User: How can a binder cover a site that mixes nonpolar patches, histidines, acidic side chains and exposed loop backbone? The target is 2'-5' RNA ligase from Pseudomonadota, and the design is a 65-residue minibinder.

Target: MALSAIIVKVPAAELLVGDLRQRFDSTAALGVPAHITVLSPFMPAEQITPGVLHQVQDALADMRAFDFLLETIGRFPATTYLAPTHAEPFVALTMAVVARFPAYPPYGGIHPRVIPHLTVAHGDAANAAEAEIELGHRLRNHDPVRAKCETLALLENTSGQWKTLHEFSLPPG

Starting binder: MTKKEEKRLKEAEEYIIELNMEISKEGKETGDYEKAREKFKKKRDKYLKENPDAKELLVKNPGRF

The predicted pose of the binder on its target:
Amino acid sequence: MALSAIIVKVPAAELLVGDLRQRFDSTAALGVPAHITVLSPFMPAEQITPGVLHQVQDALADMRAFDFLLETIGRFPATTYLAPTHAEPFVALTMAVVARFPAYPPYGGIHPRVIPHLTVAHGDAANAAEAEIELGHRLRNHDPVRAKCETLALLENTSGQWKTLHEFSLPPG
Amino acid sequence: MTKKEEKRLKEAEEYIIELNMEISKEGKETGDYEKAREKFKKKRDKYLKENPDAKELLVKNPGRF
């Protein structure tokens, strides 16, 4: 049986964090690119019909493509991440999808708040601290990641690897 | 975080993943995904109630995927 998730891929971040993610984030080895999660878990992959895809696209009808900046390092106890300077557009994406699919709350309903973030390291506090030091050095020596959110990707893991099943376009801002 | 807490977090994350997979399996076998999802929520809530240390770690560490 397969899981699914809706994400924003952030290829602009790969040069800055891709190697760190390979070392410190097990989802990278499972085929997940650098990303900000919109909604996970979503529905079982075998339930995703063309009708479901249409409903997701409809849920996004009032959303607009937007530019964003990743320049802030954040932490959870075992996690190092990049945070968008303005989280609100990402929270709006999550809320729009959840409103259409209330059976699939953010983080399975375990977490009290939606905190948009691009994970660099997860699961090991020493690795997270190492990643934080290195990422801090990189950000002092590079421009922040500048990107545009123009699509959402629906990923599923039927094969044991996470693969893109569909992409949803956001109307131009 | 201690190494014990990191191991505990990994165990809790794996358990929640296993429960999510139960929705797919039971839903496919029975044709009733809504009932399977309700069963998942009950088992998850029971696990979190019985394992407050795991709940605290999961709430503090939302970034698994």

Advisor: It has to match nonpolar surfaces in shape while offering partners to the polar groups it buries. All structures and outcomes here come from computation, not laboratory measurement. Each mutant of the binder is compared with the current lead, initially the starting design.

User: What does I16V do?

Advisor: I16, on the first helix, rests against target I110. The mutation is predicted to destabilize the complex. No reliable pose emerges, but valine is a carbon shorter and may reach that partner less well.

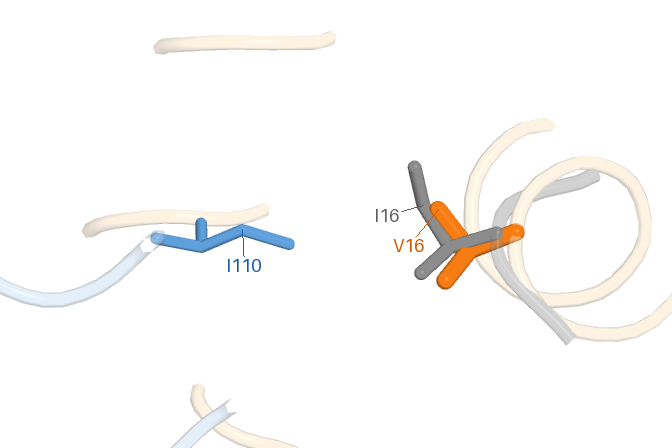
I16V overlaid on the earlier pose near target I110, with the old side chain gray, the new one orange and target residues blue. Dashes in these pictures mark polar contacts in a single prediction; some don't hold up in repeat predictions, and the text doesn't count them.

User: And N61I?

Advisor: N61, in the binder's final loop, touches target P77 and hydrogen-bonds to the backbone of A78. Strong destabilization is predicted. The new contacts are uncertain, though losing the amide's hydrogen bond is a likely cause.

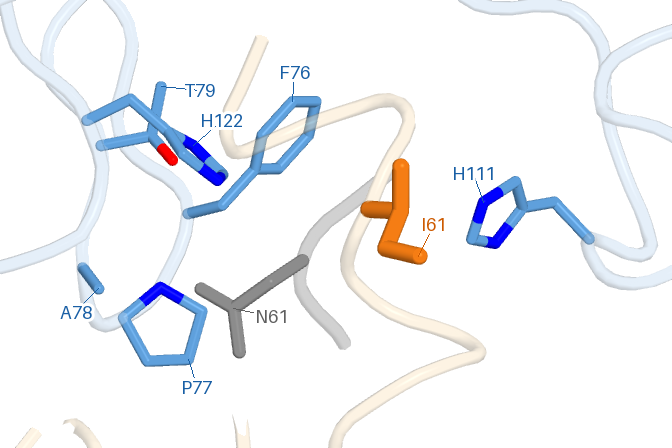
N61I overlaid on the earlier pose, with target P77, A78 and T79.

User: What about S24E+L58I+G63Q?

Advisor: S24 meets target M1 and P44, the L58 backbone hydrogen-bonds to target H111, and G63 grazes target F76, H117, T119 and H122. Together the mutations are predicted to destabilize the complex. With no dependable pose, the cost cannot be assigned to any one of them.

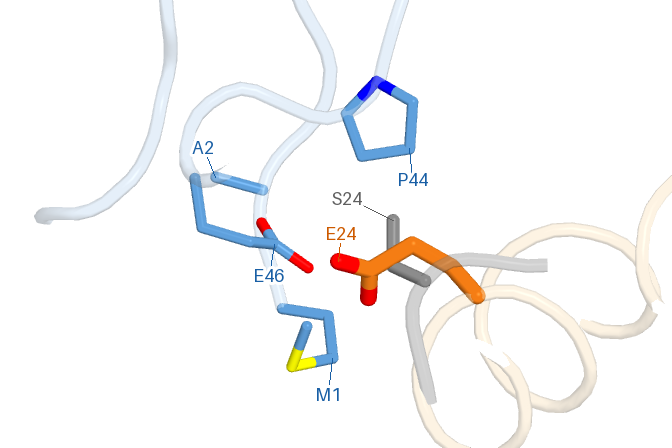
S24E overlaid on the earlier pose, with target M1, P44 and E46.

User: How does L9M fare?

Advisor: L9, on the first helix, only brushes target A78. Methionine there is predicted to destabilize the complex. Its placement is unresolved, and so faint an original contact does not explain the loss.

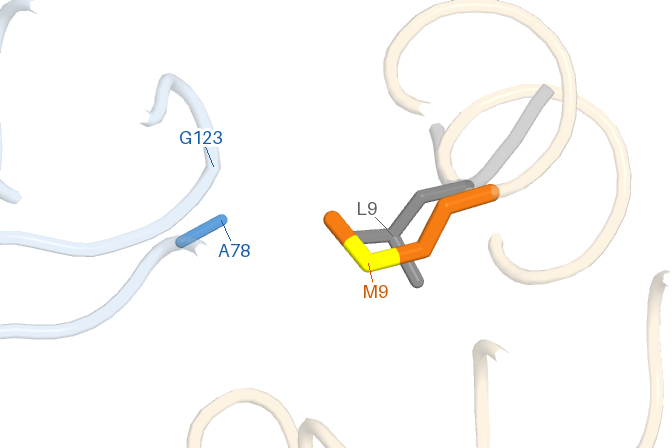
L9M beside target A78 and G123.

User: What happens with M21F+K28L+G63S?

Advisor: On the first helix, M21 lies against target M1 and L3, while K28 skims that same methionine. G63 sits lightly by target T119. This mutant is predicted to destabilize the complex greatly and has no trustworthy pose. Crowding by the ring or the loss of glycine's flexibility could contribute.

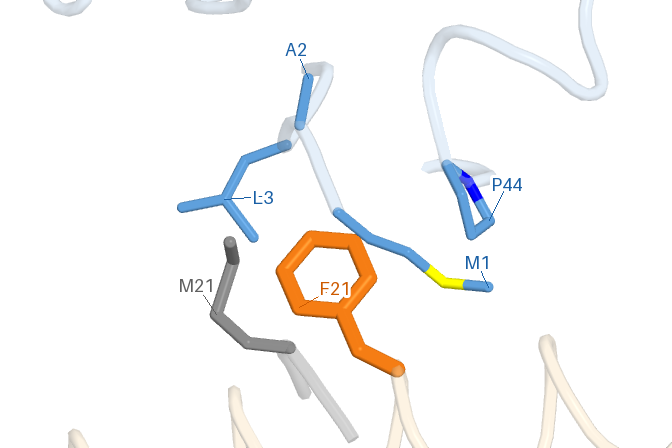
M21F near target M1, L3 and P44.

User: And S24V?

Advisor: S24 sits late in the first helix, against target M1 and P44. Valine is predicted to stabilize the complex, so this mutant becomes the current lead. V24 keeps the P44 contact, and the binder's G63 backbone gains a hydrogen bond to target T119. A nonpolar side chain may suit the proline ring, although the benefit could also come from that distant adjustment.

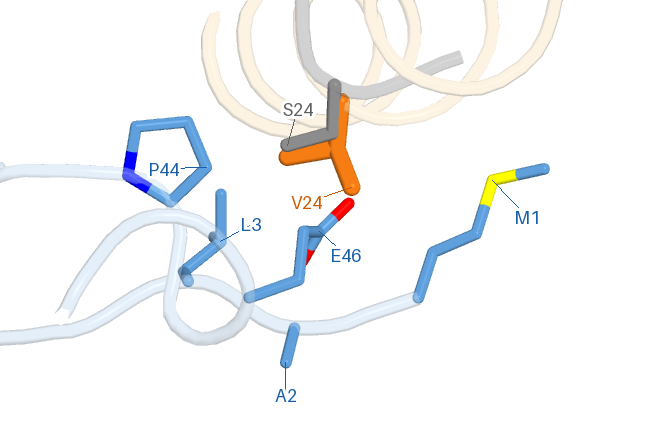
S24V among target M1, P44 and E46.

User: With V24 in place, what does R37L do?

Advisor: R37, on the second helix, contacts target A103 and Y104 and hydrogen-bonds to the tyrosine. The prediction is a sharply destabilized complex, with no settled pose. In this background, the lost hydrogen bond may go uncompensated.

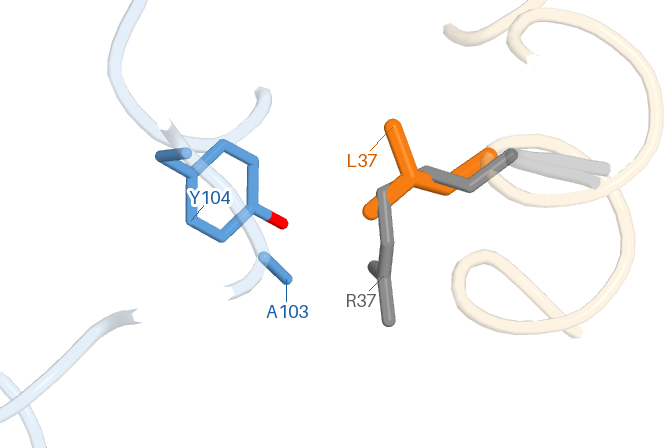
R37L beside target A103 and Y104.

User: What about F65I?

Advisor: In the current lead, the terminal F65 touches target S40, and its backbone hydrogen-bonds to target T37. Isoleucine is predicted to destabilize this complex severely. Its contacts cannot be placed, so the cause stays open.

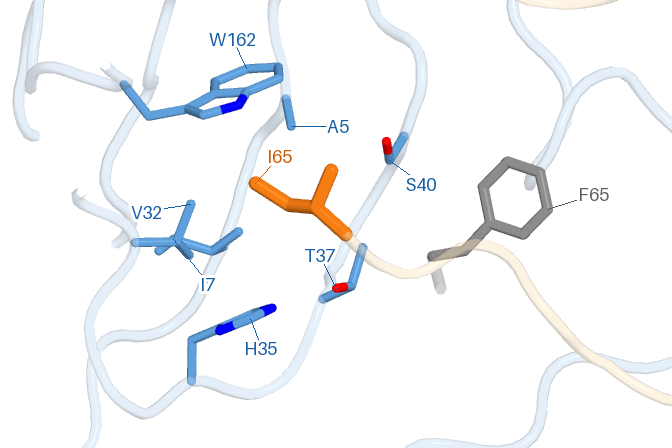
F65I among target V32, T37, S40 and W162.

User: And G63Y?

Advisor: The G63 backbone now hydrogen-bonds to target T119. A large destabilization is predicted. No clear pose results, but a bulky ring could crowd the site or restrict a loop shape that glycine permits.

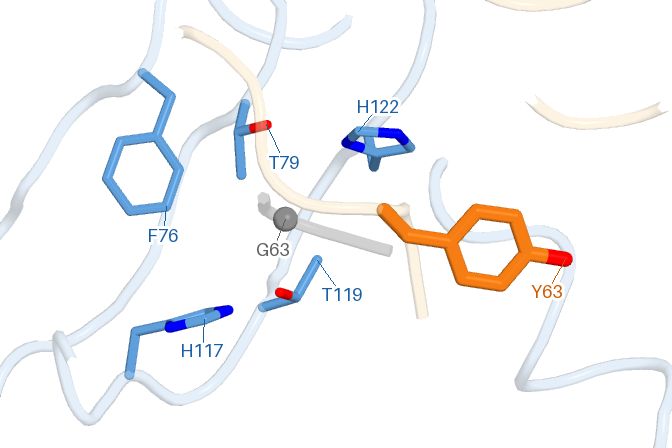
G63Y overlaid on the earlier pose, with target F76, H117 and T119.

User: What comes of E14D+R37L+F65I?

Advisor: E14, on the first helix, has no steady partner, whereas R37 engages target A103 and Y104, and F65 target T37 and S40. The combination is predicted to destabilize the complex heavily. Its geometry is uncertain, but the result agrees with the separate R37L and F65I mutants of this lead.

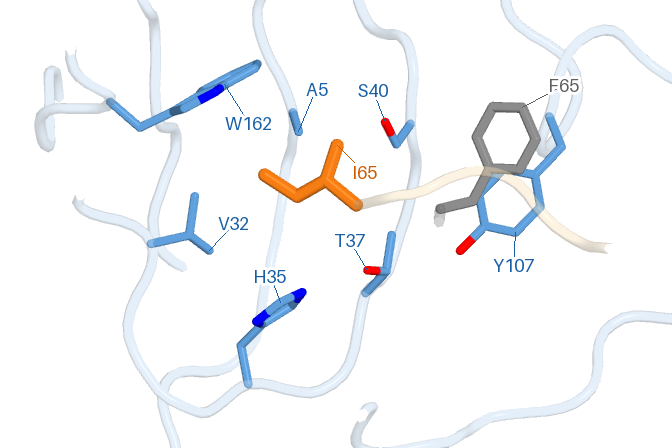
F65I with target H35, T37, S40 and Y107.

User: How about L58T?

Advisor: L58, on the third helix, makes only glancing contact with target I110 and H111. Threonine is predicted to destabilize the complex markedly, without a reliable pose. The contacts do not explain this, though a polar, beta-branched residue might unsettle the binder's own helix.

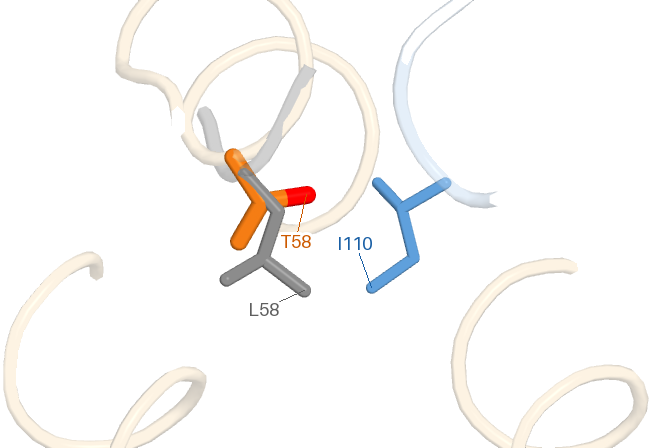
L58T near target I110.

User: What does E6A do?

Advisor: E6, early in the first helix, lies against the similarly charged target D124 and hydrogen-bonds to the backbone of A125. The mutation is predicted to destabilize the complex strongly. A6 scarcely reaches target G123 and D124, and binder M1 shifts from target P77 to A125. Glutamate's hydrogen bond and packing apparently outweigh the charge repulsion.

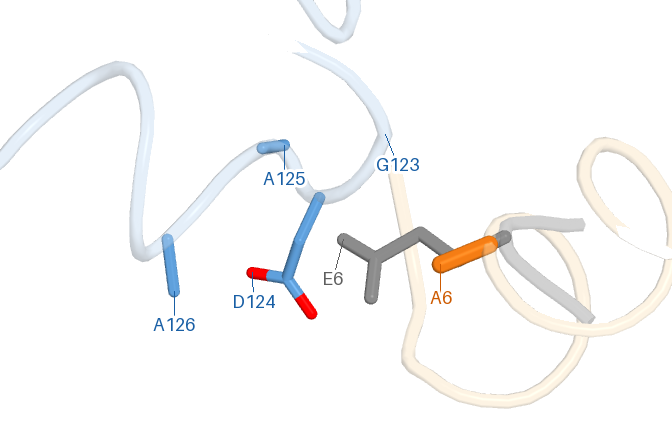
E6A beside target G123, D124 and A125.

User: And N20A+V24K+V59L?

Advisor: N20 grazes target L3 and P41, and V24 rests on target P44. V59, on the third helix, touches target P112 and makes a backbone hydrogen bond to H111. Major destabilization is predicted, with the new contacts unresolved. Lysine may fit poorly beside the proline, but its effect is not isolated.

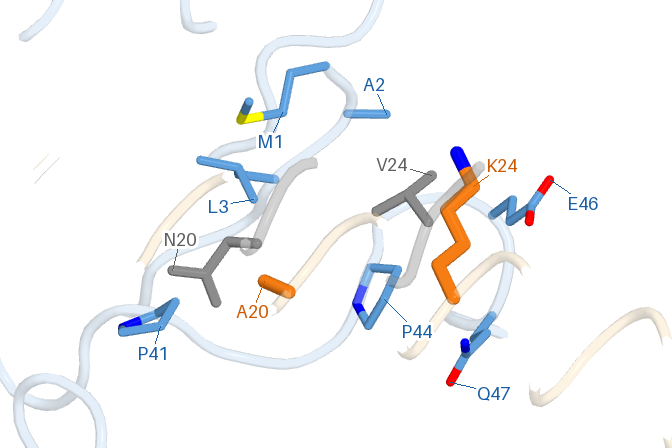
V24K and N20A near target L3, P41 and P44.

User: What about Y33F+L58G+V59L?

Advisor: Y33, on the second helix, lies across target P44, E46 and Q47 and hydrogen-bonds to E46. L58 skims target I110 and H111, while V59 engages target H111 and P112. The complex is predicted to be much less stable. No firm pose separates the possible causes, which include the missing hydroxyl and a helix loosened by glycine.

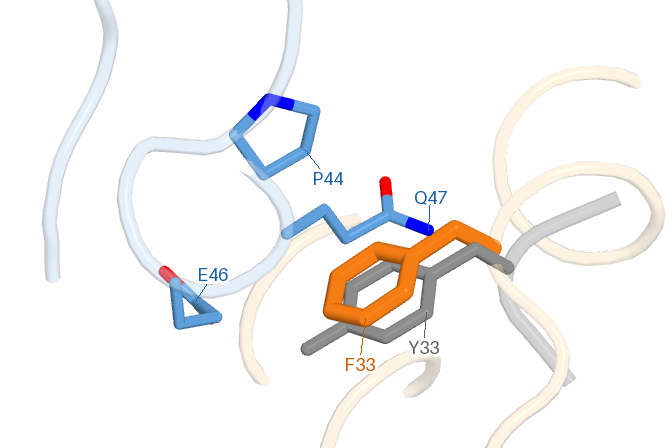
Y33F overlaid on the earlier pose, with target P44, E46 and Q47.

User: What happens with V24S+R37L+F65I?

Advisor: V24 touches target P44, R37 engages target A103 and Y104, and F65 meets target T37 and S40. This mutant is predicted to stabilize the complex greatly and becomes the current lead.

The restored S24 hydrogen-bonds to target E46, and L37 leans on target Y104. I65 nestles against target A5, V32 and W162, with a backbone hydrogen bond to S40. Elsewhere, binder N20 and I23 gain packing against target P41 and P44, respectively, and binder K41 hydrogen-bonds to the target A103 backbone. Binder I16 loses target I110, and G63 loses its bond to target T119.

Both aliphatic side chains plausibly suit their nonpolar partners. Yet each was unfavorable alongside V24, which suggests that these positions act together, perhaps by changing how the whole binder sits. No single mutation earns the credit.

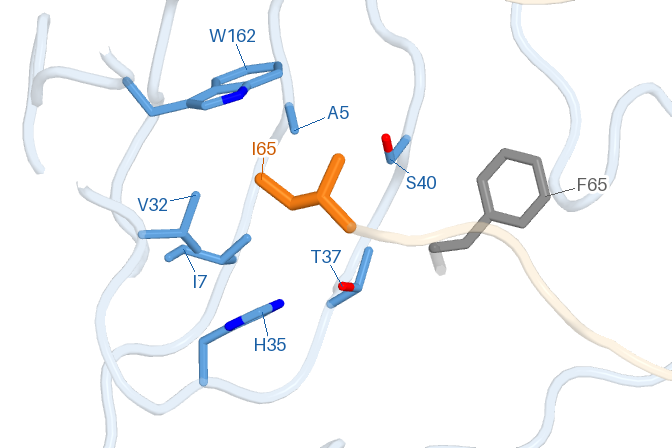
F65I among target A5, V32, S40 and W162.

User: From that lead, what does V59E+N61Y+P62F do?

Advisor: V59 now touches target I110, N61 holds target P77 and the A78 backbone, and P62 fits against target F76, Y107 and H117. These mutations are predicted to destabilize the complex severely, leaving no credible pose. A charge beside isoleucine, a lost amide and a bulkier loop are all possible causes.

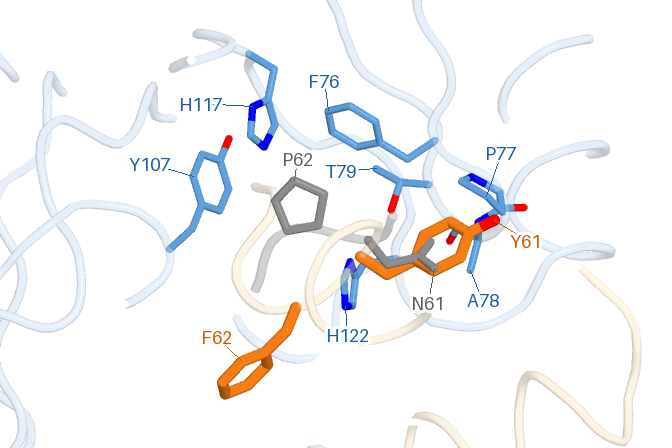
P62F and N61Y overlaid on the earlier pose, with target F76, P77, A78 and Y107.

User: And M21L+S24P+V59I?

Advisor: M21 covers target M1 and L3, S24 bonds to target E46, and V59 meets target I110. Pronounced destabilization is predicted, and the arrangement is uncertain. Proline removes the hydroxyl and tends to disrupt helices, making it a plausible but unproven cause.

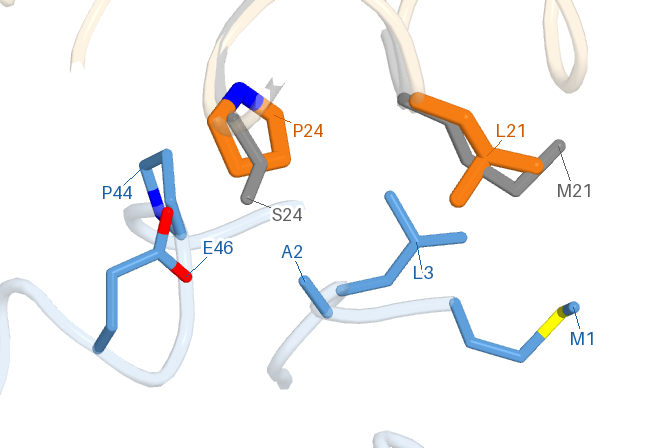
M21L and S24P overlaid on the earlier pose, with target M1, L3 and E46.

User: How does L37F fare?

Advisor: L37 rests against target Y104. Phenylalanine is predicted to destabilize the complex by a wide margin. Its contacts are unknown, but the broad, rigid ring may not fit where leucine does.

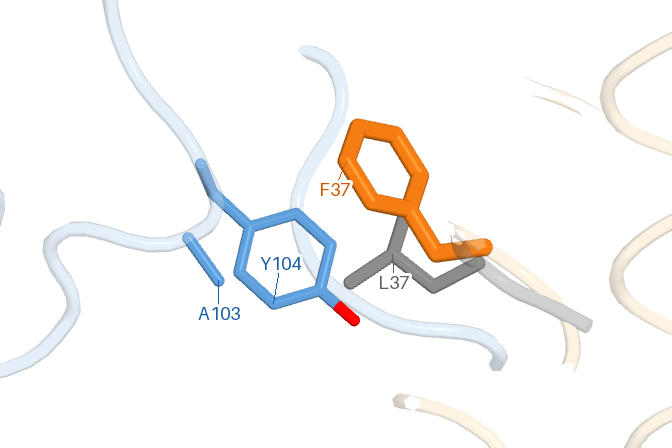
L37F overlaid on the earlier pose, with target A103 and Y104.

User: What about M21F+K60Y+I65N?

Advisor: M21 contacts target M1 and L3, K60 on the third helix touches target P77, and I65 sits against target A5, V32 and W162. The prediction is a strongly destabilized complex with no dependable pose. Asparagine would probably suit that nonpolar pocket poorly, though either new ring could also contribute.

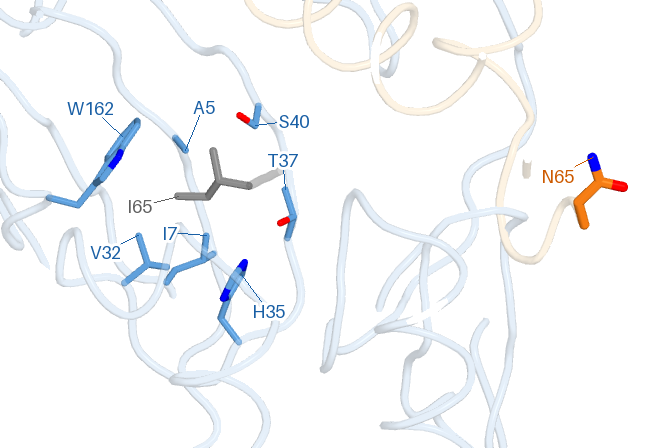
I65N overlaid on the earlier pose, with target A5, V32 and W162.

User: Which design comes out best overall?

Advisor: It is the V24S+R37L+F65I mutant. Because position 24 returns to serine, it differs from the start only by R37L+F65I, and its complex is predicted to be far more stable, with a confidently modelled interface.

Final binder: MTKKEEKRLKEAEEYIIELNMEISKEGKETGDYEKALEKFKKKRDKYLKENPDAKELLVKNPGRI

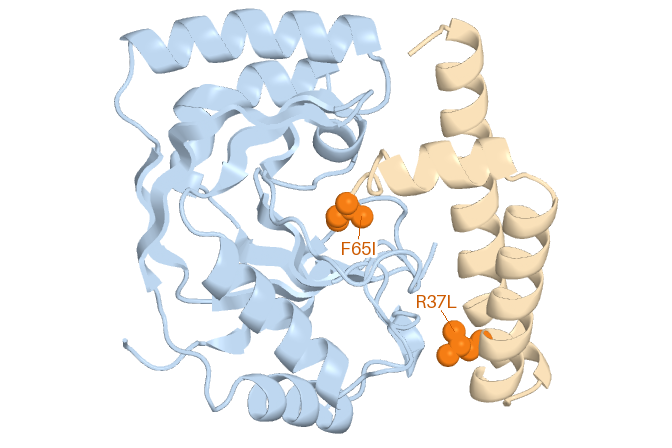
The whole final complex, with the target pale blue, the binder pale orange and the side chains changed by R37L+F65I as orange spheres.

User: What does this target want from a binder?

Advisor: The predictions favor aliphatic side chains at two separate patches: isoleucine at 65 against target A5, V32 and W162, and leucine at 37 against target Y104. They favor this pair in the presence of S24, whose small polar side chain reaches target E46.

They also favor polar side chains that bond to the target's backbone, with E6 reaching target A125 despite the nearby acid and N61 reaching target A78. The modelled interface further rests on M21 against target M1 and L3, Y33 bonding to target E46, V59 against target I110, and P62 among the target's aromatic rings, although these positions are changed only in combinations.

The predictions disfavor removing the hydrogen-bonding groups at 6 or 61, placing phenylalanine at 37 or tyrosine at 63, and pairing V24 with L37 or I65. They also favor keeping L9, I16 and L58 over the replacements tried, however modest their contacts look. Above all, they favor choosing the side chains at 24, 37 and 65 as a set.